Antibody Fv variants against NuoE

The target was bacterial NADH-quinone oxidoreductase subunit NuoE.

Target sequence (residues cited without a prefix): MSQEGILTPSRGREDLIELLKEAQQRFGYVPEEVMTELAQSLEIPINEVYGVASFYSFLSIKPLGRNVIRICQSLPCYLKYCQTIIETVEKELGIKPGETTPDGRFSFQLTNCIGLCDRAPAMMINNDAHVDLTPEKISQILQNYK

Starting Fv (heavy chain H:, light chain L:, each numbered sequentially): VH: QVQLQESGPGLVKPSETLSLTCTVSGFSISNNPWHWVRQAPGKGLEWLGVIFYDGNTGYNTPFTSRLTISVDTSKNQFSLKLSSVTAADTAVYYCARADGLAEDHWGQGTLVTVSS VL: EIVLTQSPDFQSVTPKEKVTITCRASQSVGKSLHWYQQKPDQSPKLLIKHANKLESGIPSRFSGSGSGTDFTLTINSLEAEDAATYYCQQSIFGLATFGQGTKLEIK

This is the structural model for those sequences.
């Protein structure tokens, strides 16, 4: 019984994750051209490279803004005021989840649990945790990010 | 047949901006990444930067503050601007197309001299 | 920040001999290493991409090998028209660098 590529790590795939991390650090995302080059260089199918780049939360295949806002969309957080916080961020920045402000200042994402459900409503901006949020706090917090 | 041709002033004064255009024929500029490379007289090749499919750019570290690469899809052209030039920027400038990230098609090159 | 160091810088060669040029990367580039030929007053020409893949139209006397940090370009039976400068280039992270070049001249 042979199982190729699916969920089975290979030496090329292990190198792939580290190389994608390097690209992420250099560009803030993984450009399609870099994924193509890695596929050719490591002799891995391009679809597999896309799969890895899309799977891990520390990688992105789309350019992100300078400040990345992440709000938990899990059901416990959603039921405890996260909808209001999401709507506040949408109104303050003029964007929907998955979008980036035209000036490149903020990207806004909904994500699975960020480990702060007991302090909901909460969000991450980059690596900074912001808890016990109110609409008023959000406006002040966003002003601190350039 | 894919052809690339550099154009622009051959003489630029110090402290001014060097501006070059690469005209692409035989291929759509939207399909590949595009590169600028230069070569000072008697010296080796120096990679300057790339513009990707999505319009984002990557620049060689010494040039990040001075270099701008842009694309005009309506004219099938891409461009280089290098600000605050000095005599050290005197070189033959090449535009190139990449397959993946290997430059498989090159323009003929244009000499730009930086002199008062 | 990846530095490519070619060896030798210069070599005077006799036709029909085997010529070997090396390129060493300061860190692993996998097989993302390409070889270019540049004749005087001409644009560079891609010979080999991804360490060992010969470009269409390039004579079979050219070959490449290596992976990671150590790479070799080989010309198995040198022809007079092979007198040129040869460059290696890496592009593993979308930002490229070239080696300093190896000049081959005919004796």
């Amino acid at each position: 019984m042979s199982q190729e590529g699916i969920l089975t790590p290979s030496r090329g795939r292990e190198d792939l994750i580290e190389l994608l991390k390097e690209a992420q650090q250099r560009f803030g995302y993984v450009p399609e051209e870099v994924m193509t080059e890695l596929a050719q260089s490591l002799e891995i199918p391009i679809n597999e490279v896309y799969g890895v780049a899309s799977f891990y939360s520390f990688l992105s295949i789309k350019p992100l803004g300078r400040n990345v806002i992440r709000i938990c969309q899990s059901l416990p957080c959603y039921l405890k005021y996260c909808q209001t916080i999401i709507e506040t961020v949408e109104k303050e920045l003029g964007i929907k989840p998955g979008e980036t402000t035209p000036d490149g200042r903020f990207s806004f994402q909904l994500t699975n649990c960020i480990g702060l459900c007991d302090r909901a409503p909460a969000m991450m901006i980059n690596n900074d945790a912001h808890v016990d949020l109110t609409p008023e706090k959000i406006s002040q917090i966003l002003q601190n990010y350039k | 047949q894919v052809q690339l041709q550099e154009s622009g002033p051959g003489l630029v004064k110090p402290s001014e901006t060097l501006s070059l255009t690469c005209t692409v024929s035989g291929f759509s500029i939207s399909n590949n990444p595009w590169h600028w490379v230069r070569q000072a007289p008697g010296k080796g090749l120096e990679w300057l930067g790339v513009i990707f499919y999505d319009g984002n750019t990557g620049y060689n570290t010494p040039f990040t503050s001075r270099l701008t690469i842009s694309v005009d899809t309506s004219k099938n052209q891409f461009s280089l601007k290098l600000s605050s030039v000095t005599a050290a920027d005197t070189a033959v400038y090449y535009c190139a197309r990449a397959d993946g990230l290997a430059e498989d098609h090159w323009g003929q090159g244009t000499l730009v001299t930086v002199s008062s | 920040e990846i530095v490519l160091t070619q060896s030798p810088d210069f070599q005077s060669v006799t036709p029909k001999e085997k010529v070997t040029i090396t390129c060493r990367a300061s860190q692993s580039v996998g097989k993302s290493l390409h070889w270019y030929q540049q004749k005087p007053d001409q644009s560079p020409k891609l010979l080999i991409k991804h360490a060992n893949k010969l470009e269409s139209g390039i004579p079979s006397r050219f070959s490449g090998s290596g992976s990671g940090t150590d790479f070799t370009l080989t010309i198995n039976s040198l022809e007079a028209e092979d007198a040129a400068t040869y460059y290696c280039q890496q592009s593993i992270f979308g930002l490229a660098t070239f080696g300093q070049g190896t000049k081959l001249e005919i004796k």

All structures were computer models, and the binding effects were predicted from them rather than measured.

Design 1 introduced H:Y53→R in CDR-H2. The starting Fv had no reliable pose, so the tyrosine's contacts were unknown. The variant was a stronger predicted binder and became the baseline. The arginine formed salt bridges with E32 and E33 and a backbone hydrogen bond to E33, suggesting that it helped anchor the loop on this acidic stretch of helix.

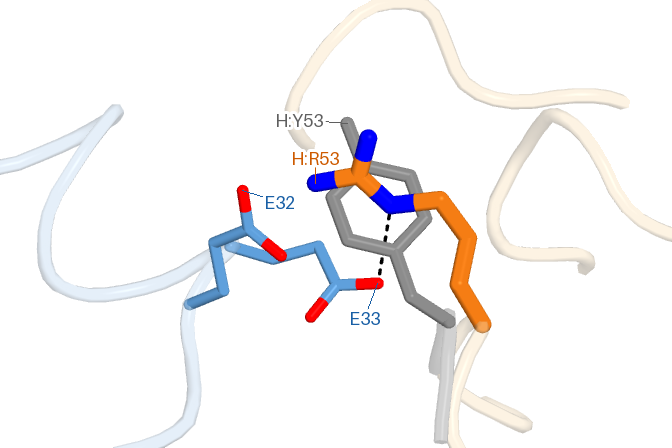
H:Y53→R beside E32 and E33, with the old side chain gray, the new one orange and target residues blue. Dashes in these pictures mark polar contacts in a single prediction; the text counts only contacts that most of the models share.

Design 2 made L:K31→F in CDR-L1, where the lysine lay against S41 and E43, sharing a backbone hydrogen bond with the first and a salt bridge with the second. Against the baseline, predicted binding was about the same, and the lysine stayed. The Fv took a different pose, with the phenylalanine just grazing E33, so the tie said little about the lysine's contacts.

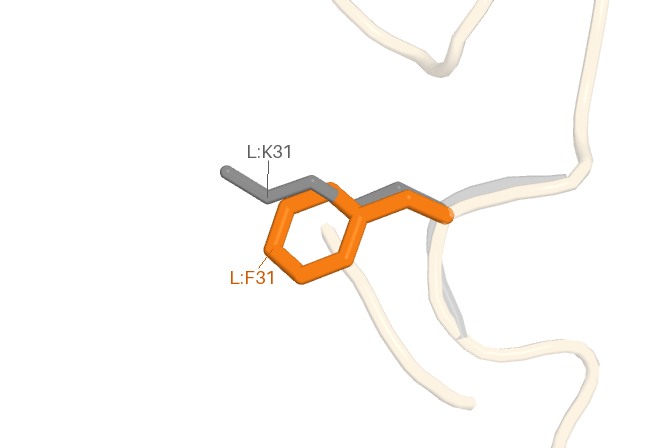
L:K31→F, with the old binder overlaid on the new pose and no target residue near enough to draw.

Design 3 carried L:S32→R, replacing a CDR-L1 serine that rested against E37 and hydrogen-bonded to it. The predicted grip loosened sharply. No dependable pose emerged. Although its charge complemented the glutamate, arginine was probably too long for the space.

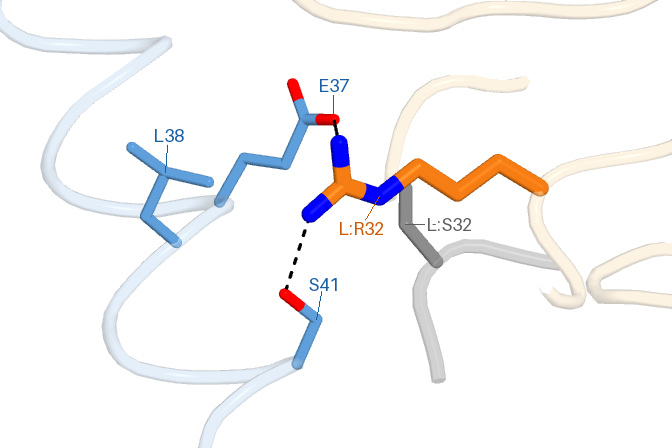
L:S32→R near E37, L38 and S41.

Design 4 made H:F52→Y in CDR-H2, where the ring sat against F27, P31 and E33. The outcome was a loss of predicted binding. The variant could not be placed reliably; the added hydroxyl may have been costly to bury against a largely nonpolar patch.

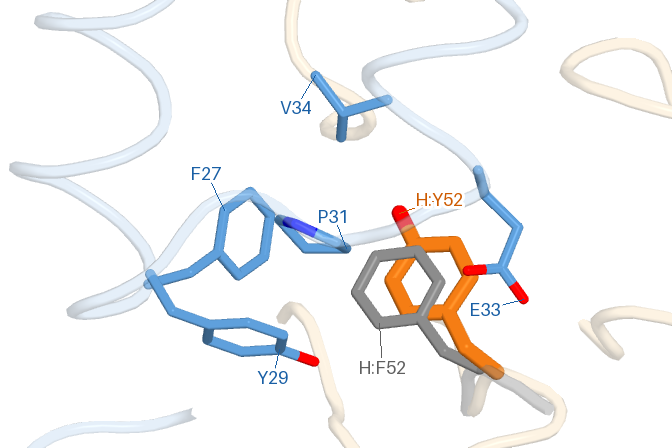
H:F52→Y overlaid on the earlier pose, near F27, P31 and E33.

Design 5 combined H:F52→Y with H:R53→Y, altering both the ring against F27, P31 and E33 and the arginine paired with E32 and E33. With both included, the binder was expected to fall far below the baseline. Its pose was uncertain. The drop exceeded that for H:F52→Y alone, consistent with tyrosine being a poor partner for the two glutamates.

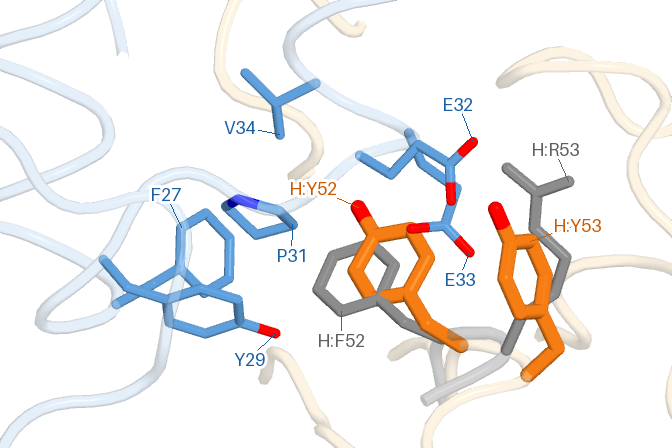
H:F52→Y and H:R53→Y overlaid on the earlier pose, near F27, P31, E32 and E33.

Design 6 paired H:E103→M in CDR-H3 with L:S91→N in CDR-L3. The glutamate had no lasting target contact, while the serine hydrogen-bonded to E37. The model indicated impaired binding. The methionine stayed off the target and the asparagine only brushed E37. The pose shifted, separating H:R53 from its E33 salt bridge and L:F93 from L19. Losing the hydroxyl bond was a plausible cause, but neither mutation was tested alone.

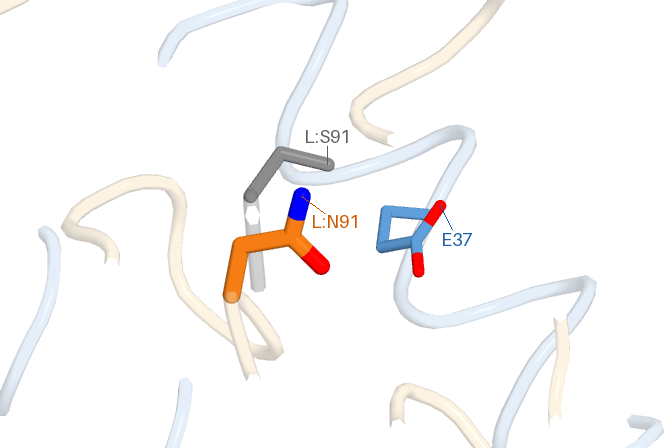
L:S91→N beside E37.

Design 7 joined H:P33→G in CDR-H1 with L:F93→L in CDR-L3. The proline had touched E33, and the phenylalanine L19, E22 and R26. This variant was a much weaker predicted binder than the baseline. It had no trustworthy pose. Glycine may have made its loop too flexible, though the two effects could not be separated.

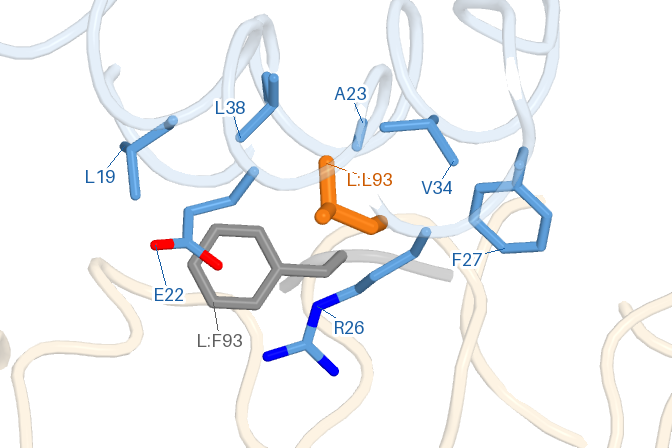
L:F93→L overlaid on the earlier pose, near L19, E22 and R26.

Design 8 made H:R53→K and L:S91→T, at the arginine bridging E32 and E33 and the serine bonded to E37. Compared with the baseline, the variant was predicted to bind tighter, and both mutations were carried forward. The lysine kept the E32 salt bridge and the backbone bond, and lay against E33 without bridging to it. The threonine kept the E37 bond. Nearby, L:S32 gained a hydrogen bond to S41 and L:H50 settled against E37. Threonine's methyl group may have steadied this polar cluster, although the pair shared the credit.

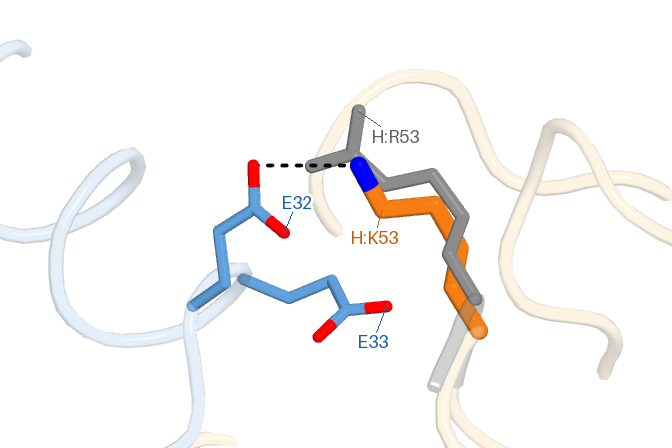
H:R53→K beside E32 and E33.

Design 9 combined L:G30→H in CDR-L1 with L:F93→L. The glycine had scarcely reached S41, and the phenylalanine covered L19, E22 and R26. The modelled grip tightened, and this design became the baseline. The histidine hydrogen-bonded to D15 and nestled against D15, S41 and L42. The leucine kept the ring's partners and added a backbone hydrogen bond to R26, while L:K53 took over the bond to Q40 from L:H50. Filling the space beside the glycine likely helped, but either mutation could have contributed.

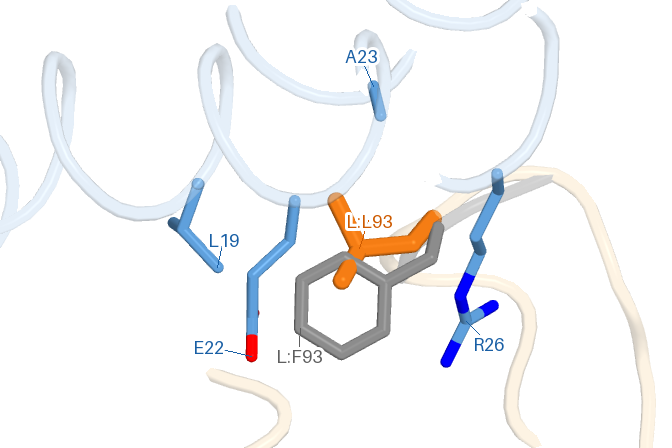
L:F93→L among L19, E22, A23 and R26.

Design 10 made H:F52→E and L:L93→F, changing the ring on F27, P31 and E33 and the leucine on L19, E22 and R26. The result was a large loss of computed binding. The new glutamate still touched F27 but brought its negative charge close to E33, and H:L101 lost contact with E33. The restored phenylalanine lacked the R26 backbone bond. Charge repulsion seemed the likelier cause, since earlier baselines had accommodated L:F93.

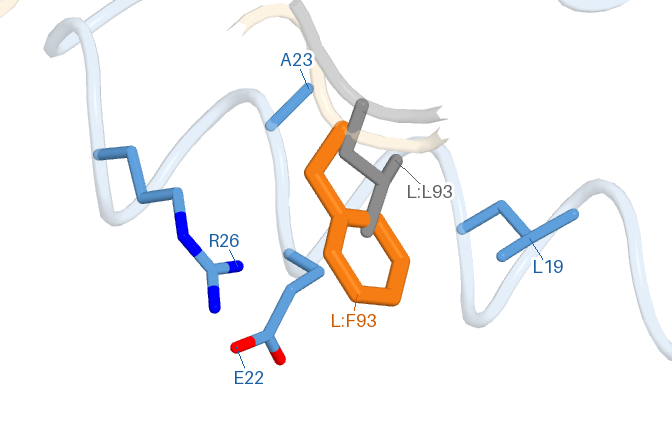
L:L93→F among L19, E22, A23 and R26.

Design 11 introduced L:L95→I at a CDR-L3 residue lying on R26 and F27. With this mutation, the binder was predicted to track the baseline closely, and the leucine stayed. Isoleucine reached the same partners and apparently served equally well, although backbone bonds from L:K31 to S41 and L:L93 to R26 dropped out.

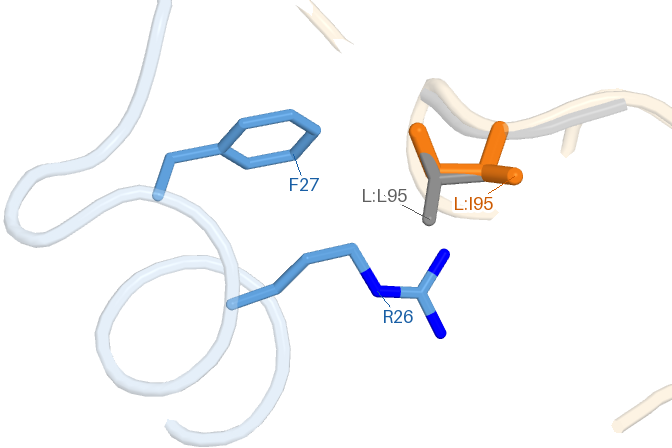
L:L95→I against R26 and F27.

Design 12 paired H:K53→R with H:A102→V. The lysine engaged E32 and E33, while the CDR-H3 alanine had no persistent target contact. The model returned essentially unaltered binding, and neither mutation was kept. Arginine preserved the E32 salt bridge and E33 backbone bond, and valine remained off the target, which probably explained the tie.

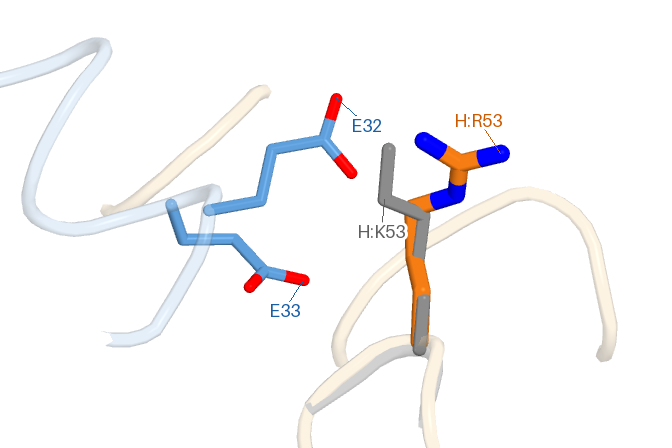
H:K53→R near E32 and E33, with the old binder overlaid on the new pose.

Design 13 made L:H30→S, removing the ring that contacted D15, S41 and L42. The variant was a far weaker predicted binder than the baseline. The pose shifted and the serine bonded to Q40 instead. Backbone bonds from L:V29 and L:K31 to S41 were lost, as was the bond from L:K53 to Q40. The histidine thus appeared to hold CDR-L1 in register.

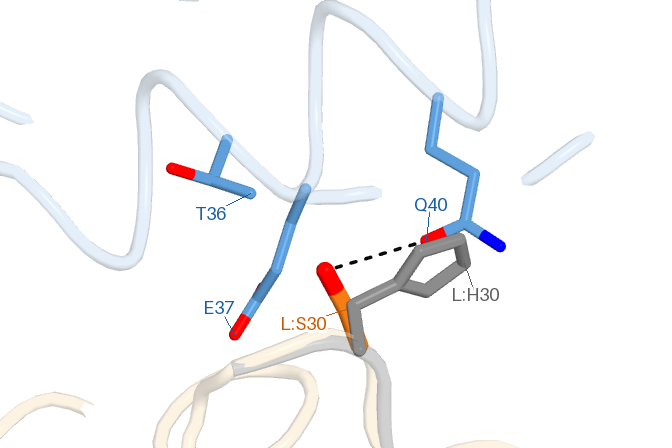
L:H30→S near T36, E37 and Q40, with the old binder overlaid on the new pose.

Design 14 carried H:K53→T, replacing the lysine that bridged to E32 and leaned on E33. Variant and baseline were predicted to bind about equally, so the lysine remained. Threonine gave up the salt bridge but kept the backbone bond and added a hydrogen bond to E33. A neutral donor could apparently stand in for positive charge here.

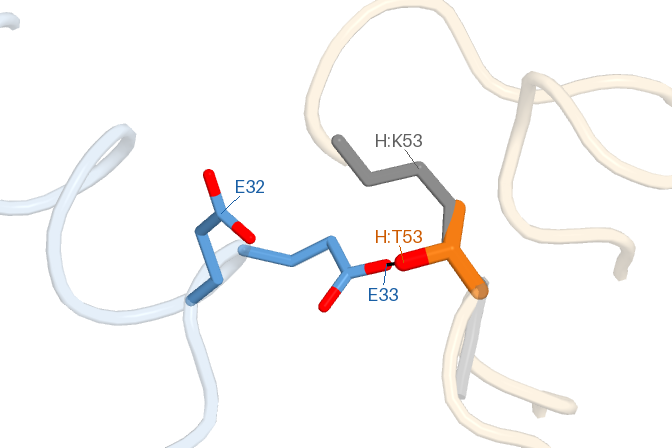
H:K53→T beside E32 and E33.

Design 15 combined H:L101→F in CDR-H3 with L:G94→Y in CDR-L3. The leucine had rested on E33 and E37, and the glycine skimmed F27 and V34. The predicted grip loosened. The phenylalanine touched only E37, while the tyrosine covered E33, V34 and E37. L:K31, L:S32 and L:K53 each lost a contact, with S41, E37 and Q40 respectively. Together, the rings may have crowded the helix and displaced these neighbours.

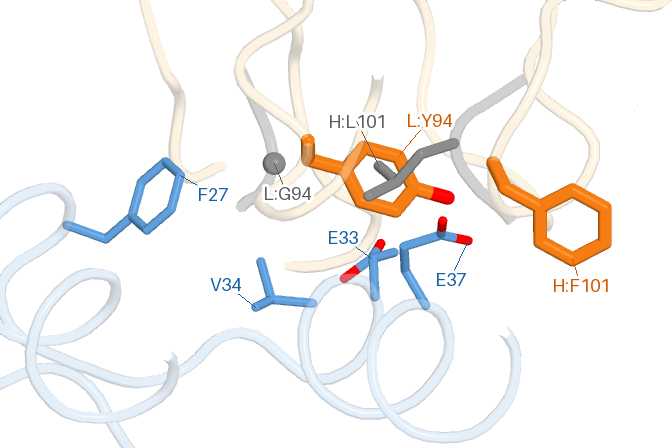
H:L101→F and L:G94→Y around F27, E33, V34 and E37.

Design 16 made L:H50→F in CDR-L2, where the histidine lay against E37 and Q40 and hydrogen-bonded to E37. The outcome was no real change in predicted binding, and the baseline stood. The phenylalanine contacted E37, Q40 and S41, so broader packing may have offset the missing hydrogen bond.

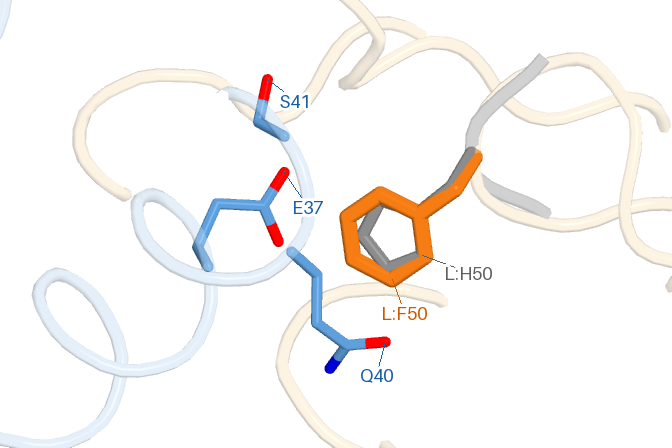
L:H50→F against E37, Q40 and S41.

Design 17 made H:K53→R alone, at the lysine engaging E32 and E33. With arginine in place, the binder was expected to stay level with the baseline, which was retained. The arginine bridged both glutamates and kept the backbone bond. The two basic residues seemed interchangeable, pointing indirectly to L:S91→T as the source of the gain in design 8.

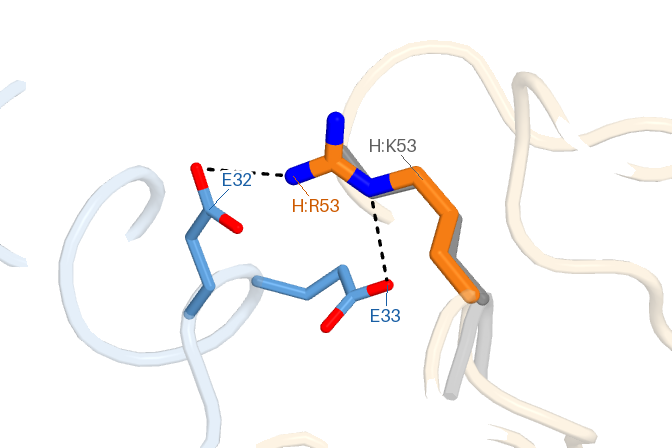
H:K53→R beside E32 and E33.

Design 9 was the best overall, differing from the start by H:Y53→K, L:G30→H, L:S91→T and L:F93→L. Its predicted binding was far better than the start's, and its interface was modelled with moderate confidence.

Final sequence: VH: QVQLQESGPGLVKPSETLSLTCTVSGFSISNNPWHWVRQAPGKGLEWLGVIFKDGNTGYNTPFTSRLTISVDTSKNQFSLKLSSVTAADTAVYYCARADGLAEDHWGQGTLVTVSS VL: EIVLTQSPDFQSVTPKEKVTITCRASQSVHKSLHWYQQKPDQSPKLLIKHANKLESGIPSRFSGSGSGTDFTLTINSLEAEDAATYYCQQTILGLATFGQGTKLEIK

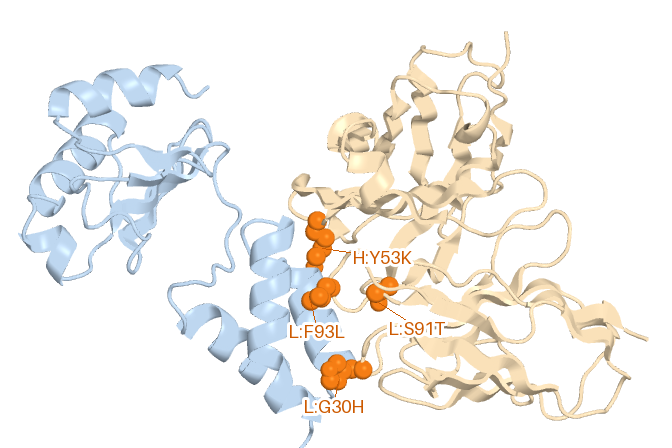
The final complex, with the target pale blue, the binder pale orange and side chains that differ from the start as orange spheres.

On the heavy chain, the predictions favored phenylalanine at H:52 against F27 and P31, and lysine, arginine or threonine at H:53 to bond with the acidic E32–E33 pair. On the light chain, they favored histidine at L:30, reaching D15, S41 and L42, and small hydroxyl side chains facing E37: serine at L:32 and probably threonine at L:91. Nonpolar residues at L:93 and L:95 covered the helix from L19 to F27, with leucine or isoleucine serving at L:95, while L:50 accepted histidine or phenylalanine.

The predictions disfavored tyrosine at H:52 or H:53, arginine at L:32 and serine at L:30. Less directly, through paired mutations, they also argued against negative charge at H:52, glycine at H:33, asparagine at L:91, and aromatic bulk at H:101 and L:94 together.